Researcher: The target is the ligand-binding domain of chicken Ephrin type-B receptor 5: EEILLDTTGETSEIGWTSHPPDGWEEVSVRDDKERQIRTFQVCNMDEPGQNNWLRTHFIERRGAHRVHVRLHFSVRDCASMRTVASTCKETFTLYYHQSDVDIASQELPEWHEGPWTKVDTIAADESFSQVDRTGKVVRMNVKVRSFGPLTKHGFYLAFQDSGACMSLVAVQVFFYKCPAVVK

The starting design is an 86-residue minibinder: GSRRISKEEFVKEMMDFVSKFDKGEEVEDLSFDDHLMASRAYRIYKKKGITEDELEKLAEEAYDIAVKRGKVKYYDVLLFLVAQHN

In silico complex, binder last:
Amino acid sequence: EEILLDTTGETSEIGWTSHPPDGWEEVSVRDDKERQIRTFQVCNMDEPGQNNWLRTHFIERRGAHRVHVRLHFSVRDCASMRTVASTCKETFTLYYHQSDVDIASQELPEWHEGPWTKVDTIAADESFSQVDRTGKVVRMNVKVRSFGPLTKHGFYLAFQDSGACMSLVAVQVFFYKCPAVVK
Amino acid sequence: GSRRISKEEFVKEMMDFVSKFDKGEEVEDLSFDDHLMASRAYRIYKKKGITEDELEKLAEEAYDIAVKRGKVKYYDVLLFLVAQHN
């Protein structure tokens, strides 16, 4: 395994780009080990027409042909919420965009499906409650998705929300190196 | 609502959340779900110009409703009340 991105080690602002700015928000939460966790939250489920994008910085491919993305996240169950049902979702969508150079700006890649390749729409499955070391109940979904083949120097990931209430707690991106001797 | 806190403790928790969020400080004693709900309530409170006194009253009301209903979380009810506030 070789790591291309891992948010769990970050103690300072990660600084990913949100569009619109009042959608996804980077928030610091301290866990049971007094460790600061940088998370990304979005919860505009009470408003219609939500289309909230979060984009990573440029990730160099470093020889990866197929990339795996492990996501740790918590999503509020719409059945337990007392908001307008038409605006409450329990999913978000993962995209990637390959590029040979770091082109990112507030306007590029554009904030719609055109320039992005969809990896999957990710849902909370049956969540389970875990009790952490301090006795706090933690509900966490862990999902892994992969994409490829990759041919350009690097890529971006994007997360699209259409009206969920969720926290993206960790994003880990990695690939498996082939042995030096093929065959 | 399964948490064992008093009304006064809940109201203080939310008002402390407001104070810390205003300063960009960490809020470390909430579950991820409660943090999400408190954060959304805070954003609506600021957007609507709800006063701190009004928010305290809404939090007291949210607590009373949650205890009476018995199967809802305090912050979920608070968000509902803040979202409906004129």

What does the site look like?

Modeller: The binder's second helix lies across target strands carrying V27, V29, Q41 and M166. Neighbouring target loops present C43, M81 and V84, acidic D46 and E47, and basic R76. Structures and outcomes here are computed rather than measured, with each effect coming from a comparison of predicted interfaces.

Researcher: The first trial combines F32M, I44T and D76Q. What happens?

Modeller: Binder F32 rests against target V29, V138, M140 and V169, binder I44 grazes target D46, and binder D76 forms a salt bridge with target R76. The variant scores far below the start. It has no reliable placement, and the loss cannot be assigned to one mutation.

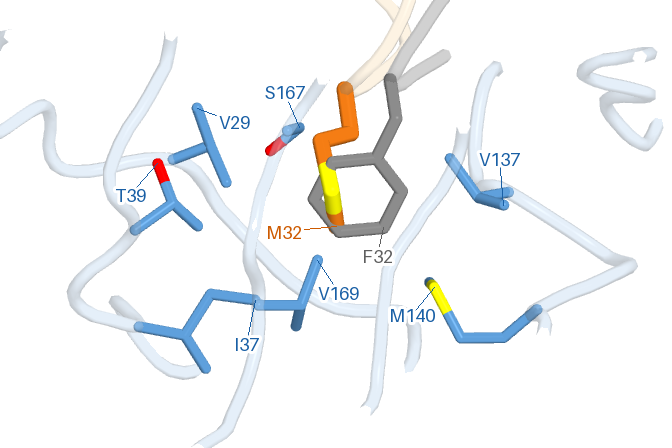
F32M is shown near target V29, M140 and V169, with the old side chain gray, the new one orange and target residues blue. Only one of the repeated predictions is pictured each time, with dashes for its possible hydrogen bonds; the text goes by what most predictions agree on, which may be fewer bonds.

Researcher: What about M37I alone, in the second helix?

Modeller: The methionine lies against target R76 and M81. With isoleucine, the design is predicted to bind worse. Its position is uncertain, but a shorter, branched side chain may fail to reach where flexible methionine does.

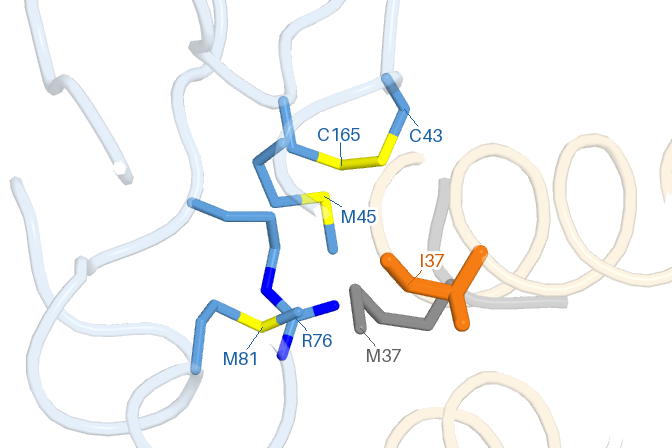
M37I is shown near target R76 and M81.

Researcher: And E28W, D29Y and M37Q together?

Modeller: In the binder's loop, E28 pairs with target R30 and D29 has no lasting partner, while M37 touches target R76 and M81. This is expected to be a much weaker binder, so the start remains the incumbent, the best design so far. No dependable complex emerges. Losing methionine may again contribute, though the loop mutations could too.

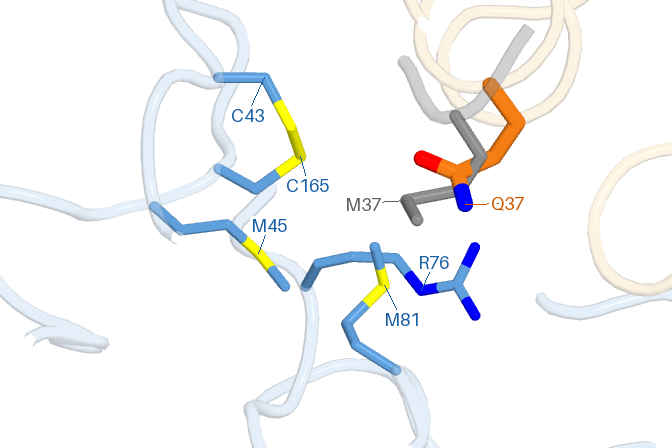
M37Q is shown near target R76 and M81.

Researcher: What does R40A do in the second helix?

Modeller: The arginine hydrogen-bonds to target N44 and the C43 backbone, and forms salt bridges with target D46 and E47. Alanine scores far above it, and this variant becomes the incumbent. A40 only brushes target C43, but the binder shifts. Its L30 gains a backbone hydrogen bond with target R30 and its F32 backbone bonds to target Q41, while its E28 leaves target R30 for S28. The long, charged arginine probably held the binder in a poorer position despite its own contacts.

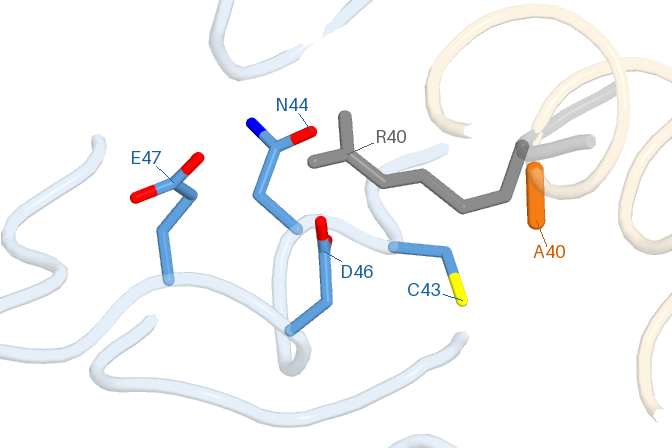
R40A is shown near target C43, N44, D46 and E47.

Researcher: How does K47N with V72Y fare?

Modeller: Binder K47, in the second helix, forms salt bridges with target D46 and E47, and binder loop residue V72 skims target R133. The variant scores level with the incumbent and is not kept. The asparagine retains only faint contact with those acids, and the tyrosine grazes target K136. New salt bridges from binder E13 and D34 to target R133 may offset the loss.

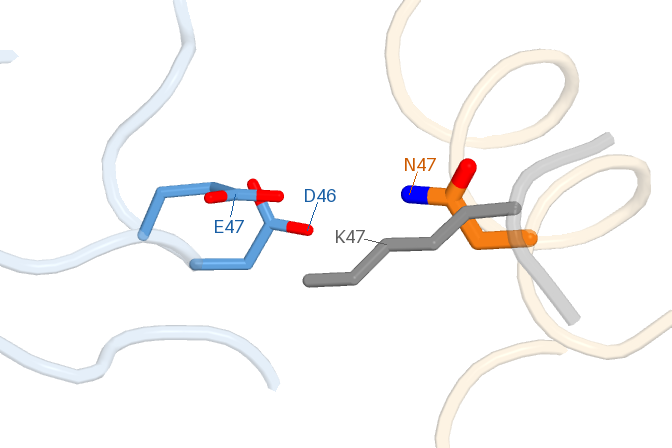
K47N is shown beside target D46 and E47.

Researcher: What about L30F?

Modeller: This loop residue bonds backbone to backbone with target R30. Predicted binding hardly changes, and the incumbent stays. Phenylalanine keeps that bond, which suggests the main chain matters more here than the side chain.

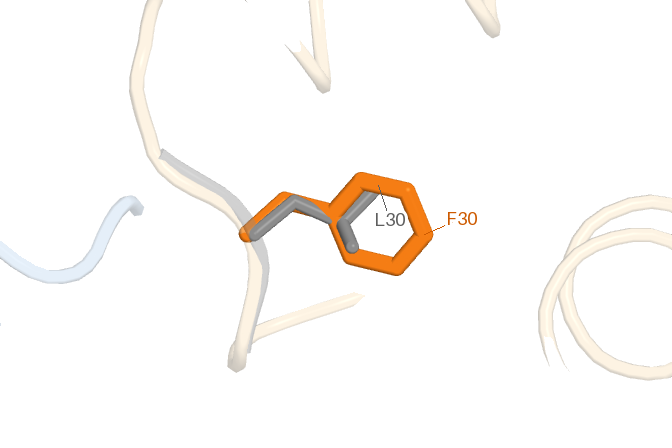
L30F is shown with no target residue close enough to draw.

Researcher: The next trial brings R4D, H35F and L79S.

Modeller: Binder R4, in a loop, has no regular contact. Binder H35, in the second helix, sits against target V27 and V29 and hydrogen-bonds to Q41, while fourth-helix L79 meets target V84. The combination is predicted to bind far worse and is dropped. Its geometry is unresolved. Losing the histidine's polar ring or the leucine's nonpolar contact could be responsible, but neither is isolated.

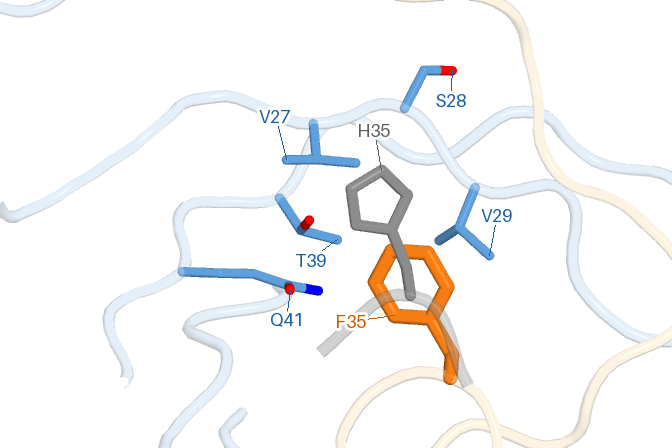
H35F is shown near target V27, V29 and Q41.

Researcher: And L36S with K73I?

Modeller: Binder L36, in the second helix, nestles among target Q41, C43, C165 and M166. Binder loop residue K73 touches target V131 and lies near the like-charged R76. The pair scores far below the incumbent, with no trustworthy arrangement. Small, polar serine plausibly leaves the leucine's niche unfilled, although K73I may share the blame.

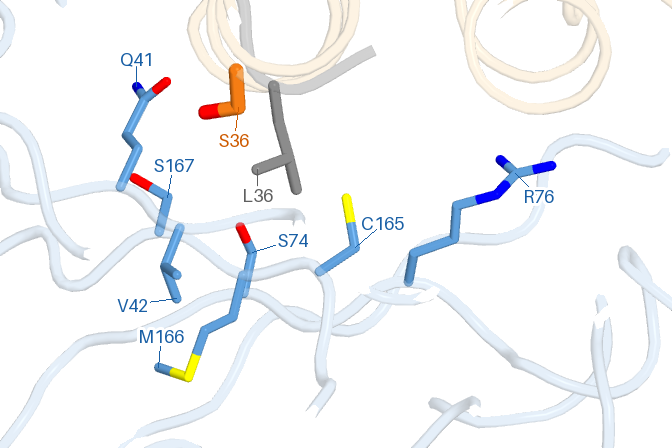
L36S is shown among target Q41, C165 and M166.

Researcher: What does F32I do by itself?

Modeller: The ring, early in the second helix, contacts target V29, S74, V138, M140, S167 and V169. The variant is expected to be a slightly stronger binder and is carried forward. Isoleucine keeps target V29 and V169 and the backbone bond to Q41. The reduced contact does not explain the gain, though a compact hydrophobic group may fit more easily.

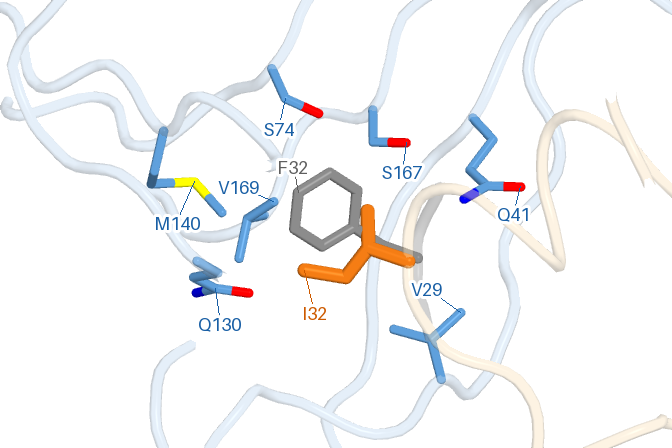
F32I is shown near target V29, Q41, M140 and V169.

Researcher: How about A40L?

Modeller: The alanine now rests on target C43. Leucine scores about the same, so alanine stays. The larger side chain also reaches target D46 and V84, but binder L36 loses its contact with target C43 and its backbone bond to Q41. These changes may cancel.

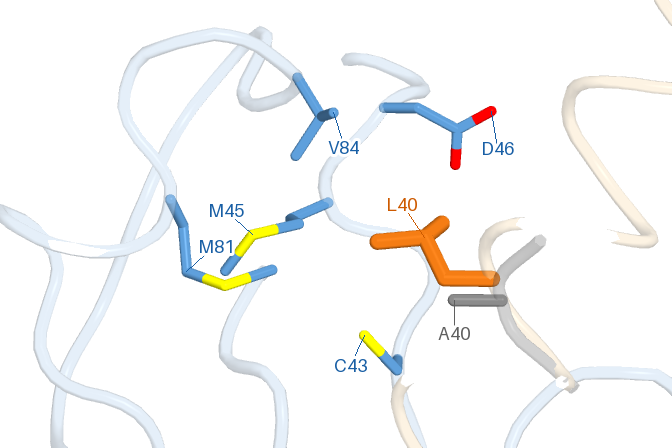
A40L is shown near target C43, D46 and V84.

Researcher: And F80K, in the fourth helix?

Modeller: The phenylalanine leans on target T83. The variant is predicted to bind about as well and is not retained. Lysine makes only glancing contact with that threonine, so the ring seems to contribute little.

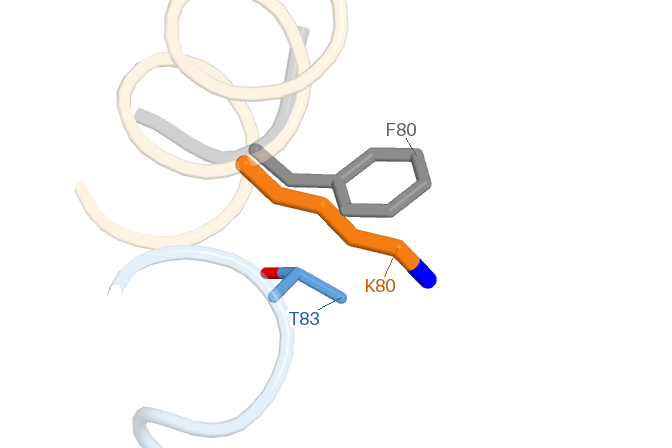
F80K is shown beside target T83.

Researcher: What if A40L comes with D29G and K71T?

Modeller: Binder A40 touches target C43. Binder D29 hydrogen-bonds to target Q36 and, through its backbone, to R30, while binder loop residue K71 has no consistent partner. This trial scores slightly above the incumbent and replaces it. The glycine bonds backbone to backbone with target S28, the leucine again reaches target C43, D46 and V84, and the threonine stays unengaged. Since A40L alone was neutral, glycine's flexibility may help the loop follow the target strand, but its effect is not isolated.

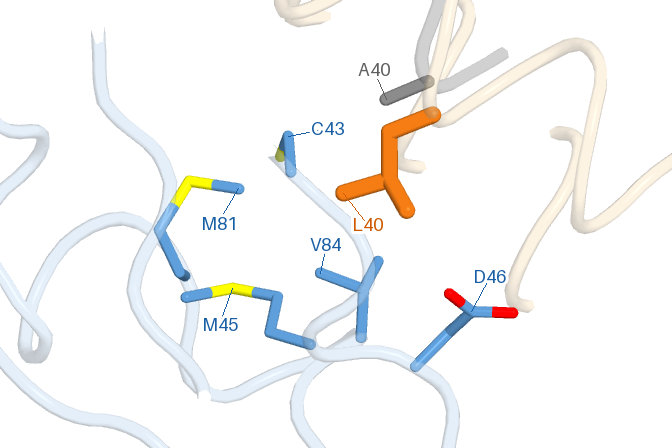
A40L is shown with target C43, D46, M81 and V84.

Researcher: What does R4K change?

Modeller: The arginine has no stable contact with the target. Predicted binding is essentially unchanged, and the incumbent stands. Lysine finds no partner either, as fits a conservative swap outside the interface.

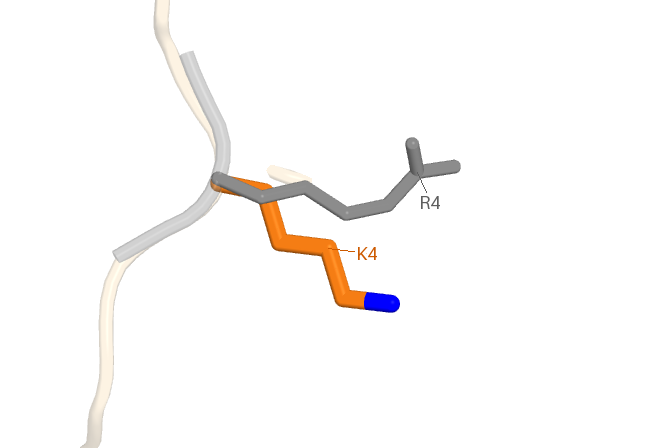
R4K is shown without target residues, as none lies close enough.

Researcher: How do F21K and E28K fare together?

Modeller: Binder F21, in the first helix, just reaches target E25, and binder E28 lies against target S28. The pair is predicted to bind slightly better, and both are kept. K21 forms a salt bridge with target E25, while K28 still touches target S28. The new charge pair is a plausible reason, though either mutation could contribute.

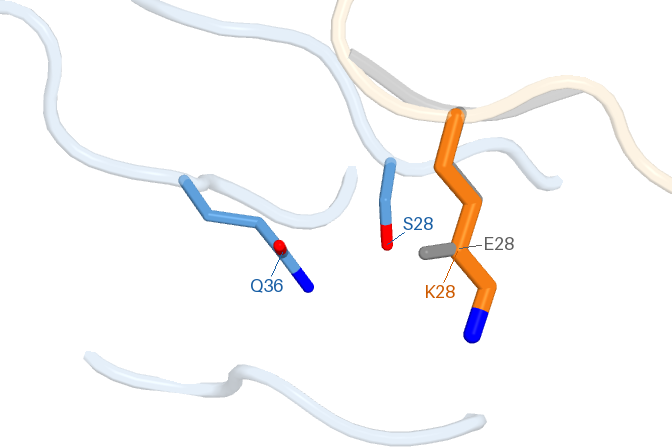
E28K is shown near target S28 and Q36.

Researcher: And H35D?

Modeller: The histidine covers target V27, V29 and Q41. Aspartate scores far below it and is not kept. It still touches target V29 and hydrogen-bonds to Q41, but the binder moves, and its E26 and K28 lose their hold on the target's V27 and S28 stretch. A short, charged group probably suits this valine surface poorly. The earlier variant containing H35F hints that a ring alone may not suffice, though it carried other mutations.

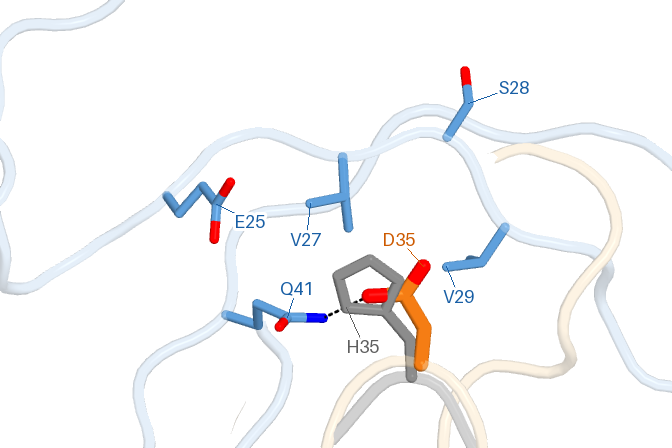
H35D is shown near target V27, S28, V29 and Q41.

Researcher: Which design is best overall?

Modeller: The one carrying F21K, E28K, D29G, F32I, R40L and K71T. It has a confidently modelled interface and is predicted to bind far better than the start: GSRRISKEEFVKEMMDFVSKKDKGEEVKGLSIDDHLMASLAYRIYKKKGITEDELEKLAEEAYDIAVKRGTVKYYDVLLFLVAQHN

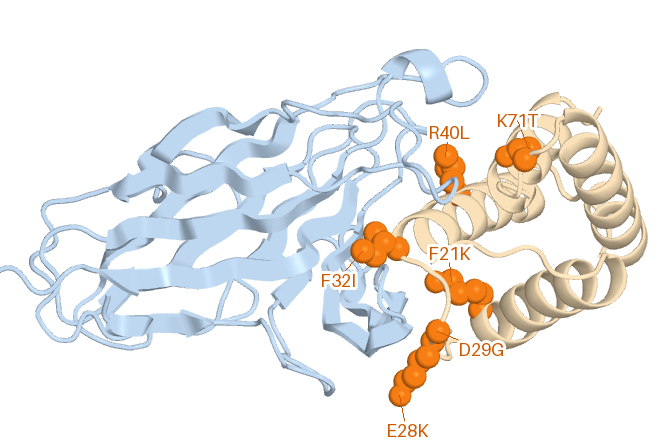
The whole final complex is shown with the target pale blue, the binder pale orange and side chains that differ from the start as orange spheres.

Researcher: So what does this target want from a binder?

Modeller: The predictions favor a largely nonpolar face on the second helix. Most clearly, binder position 40 does better with alanine or leucine beside target C43 than with arginine, despite the nearby acids. They also favor histidine at 35 over target V27 and V29, methionine at 37 against target R76 and M81, and, slightly, isoleucine at 32 against target V29. Leucine at 36, by target C165 and M166, probably matters too, though that evidence comes from a combined trial.

Around this core, the favored design has a loop whose backbone bonds to target S28 and R30, lysines facing target E25, D46 and E47, and aspartates facing target R76, although no trial isolates these features. Binder side chains 4, 30 and 80, and probably 47, tolerate the swaps tried. The predictions argue against arginine at 40, aspartate at 35 and isoleucine at 37, and against judging a residue by its own contacts without considering how the whole binder sits.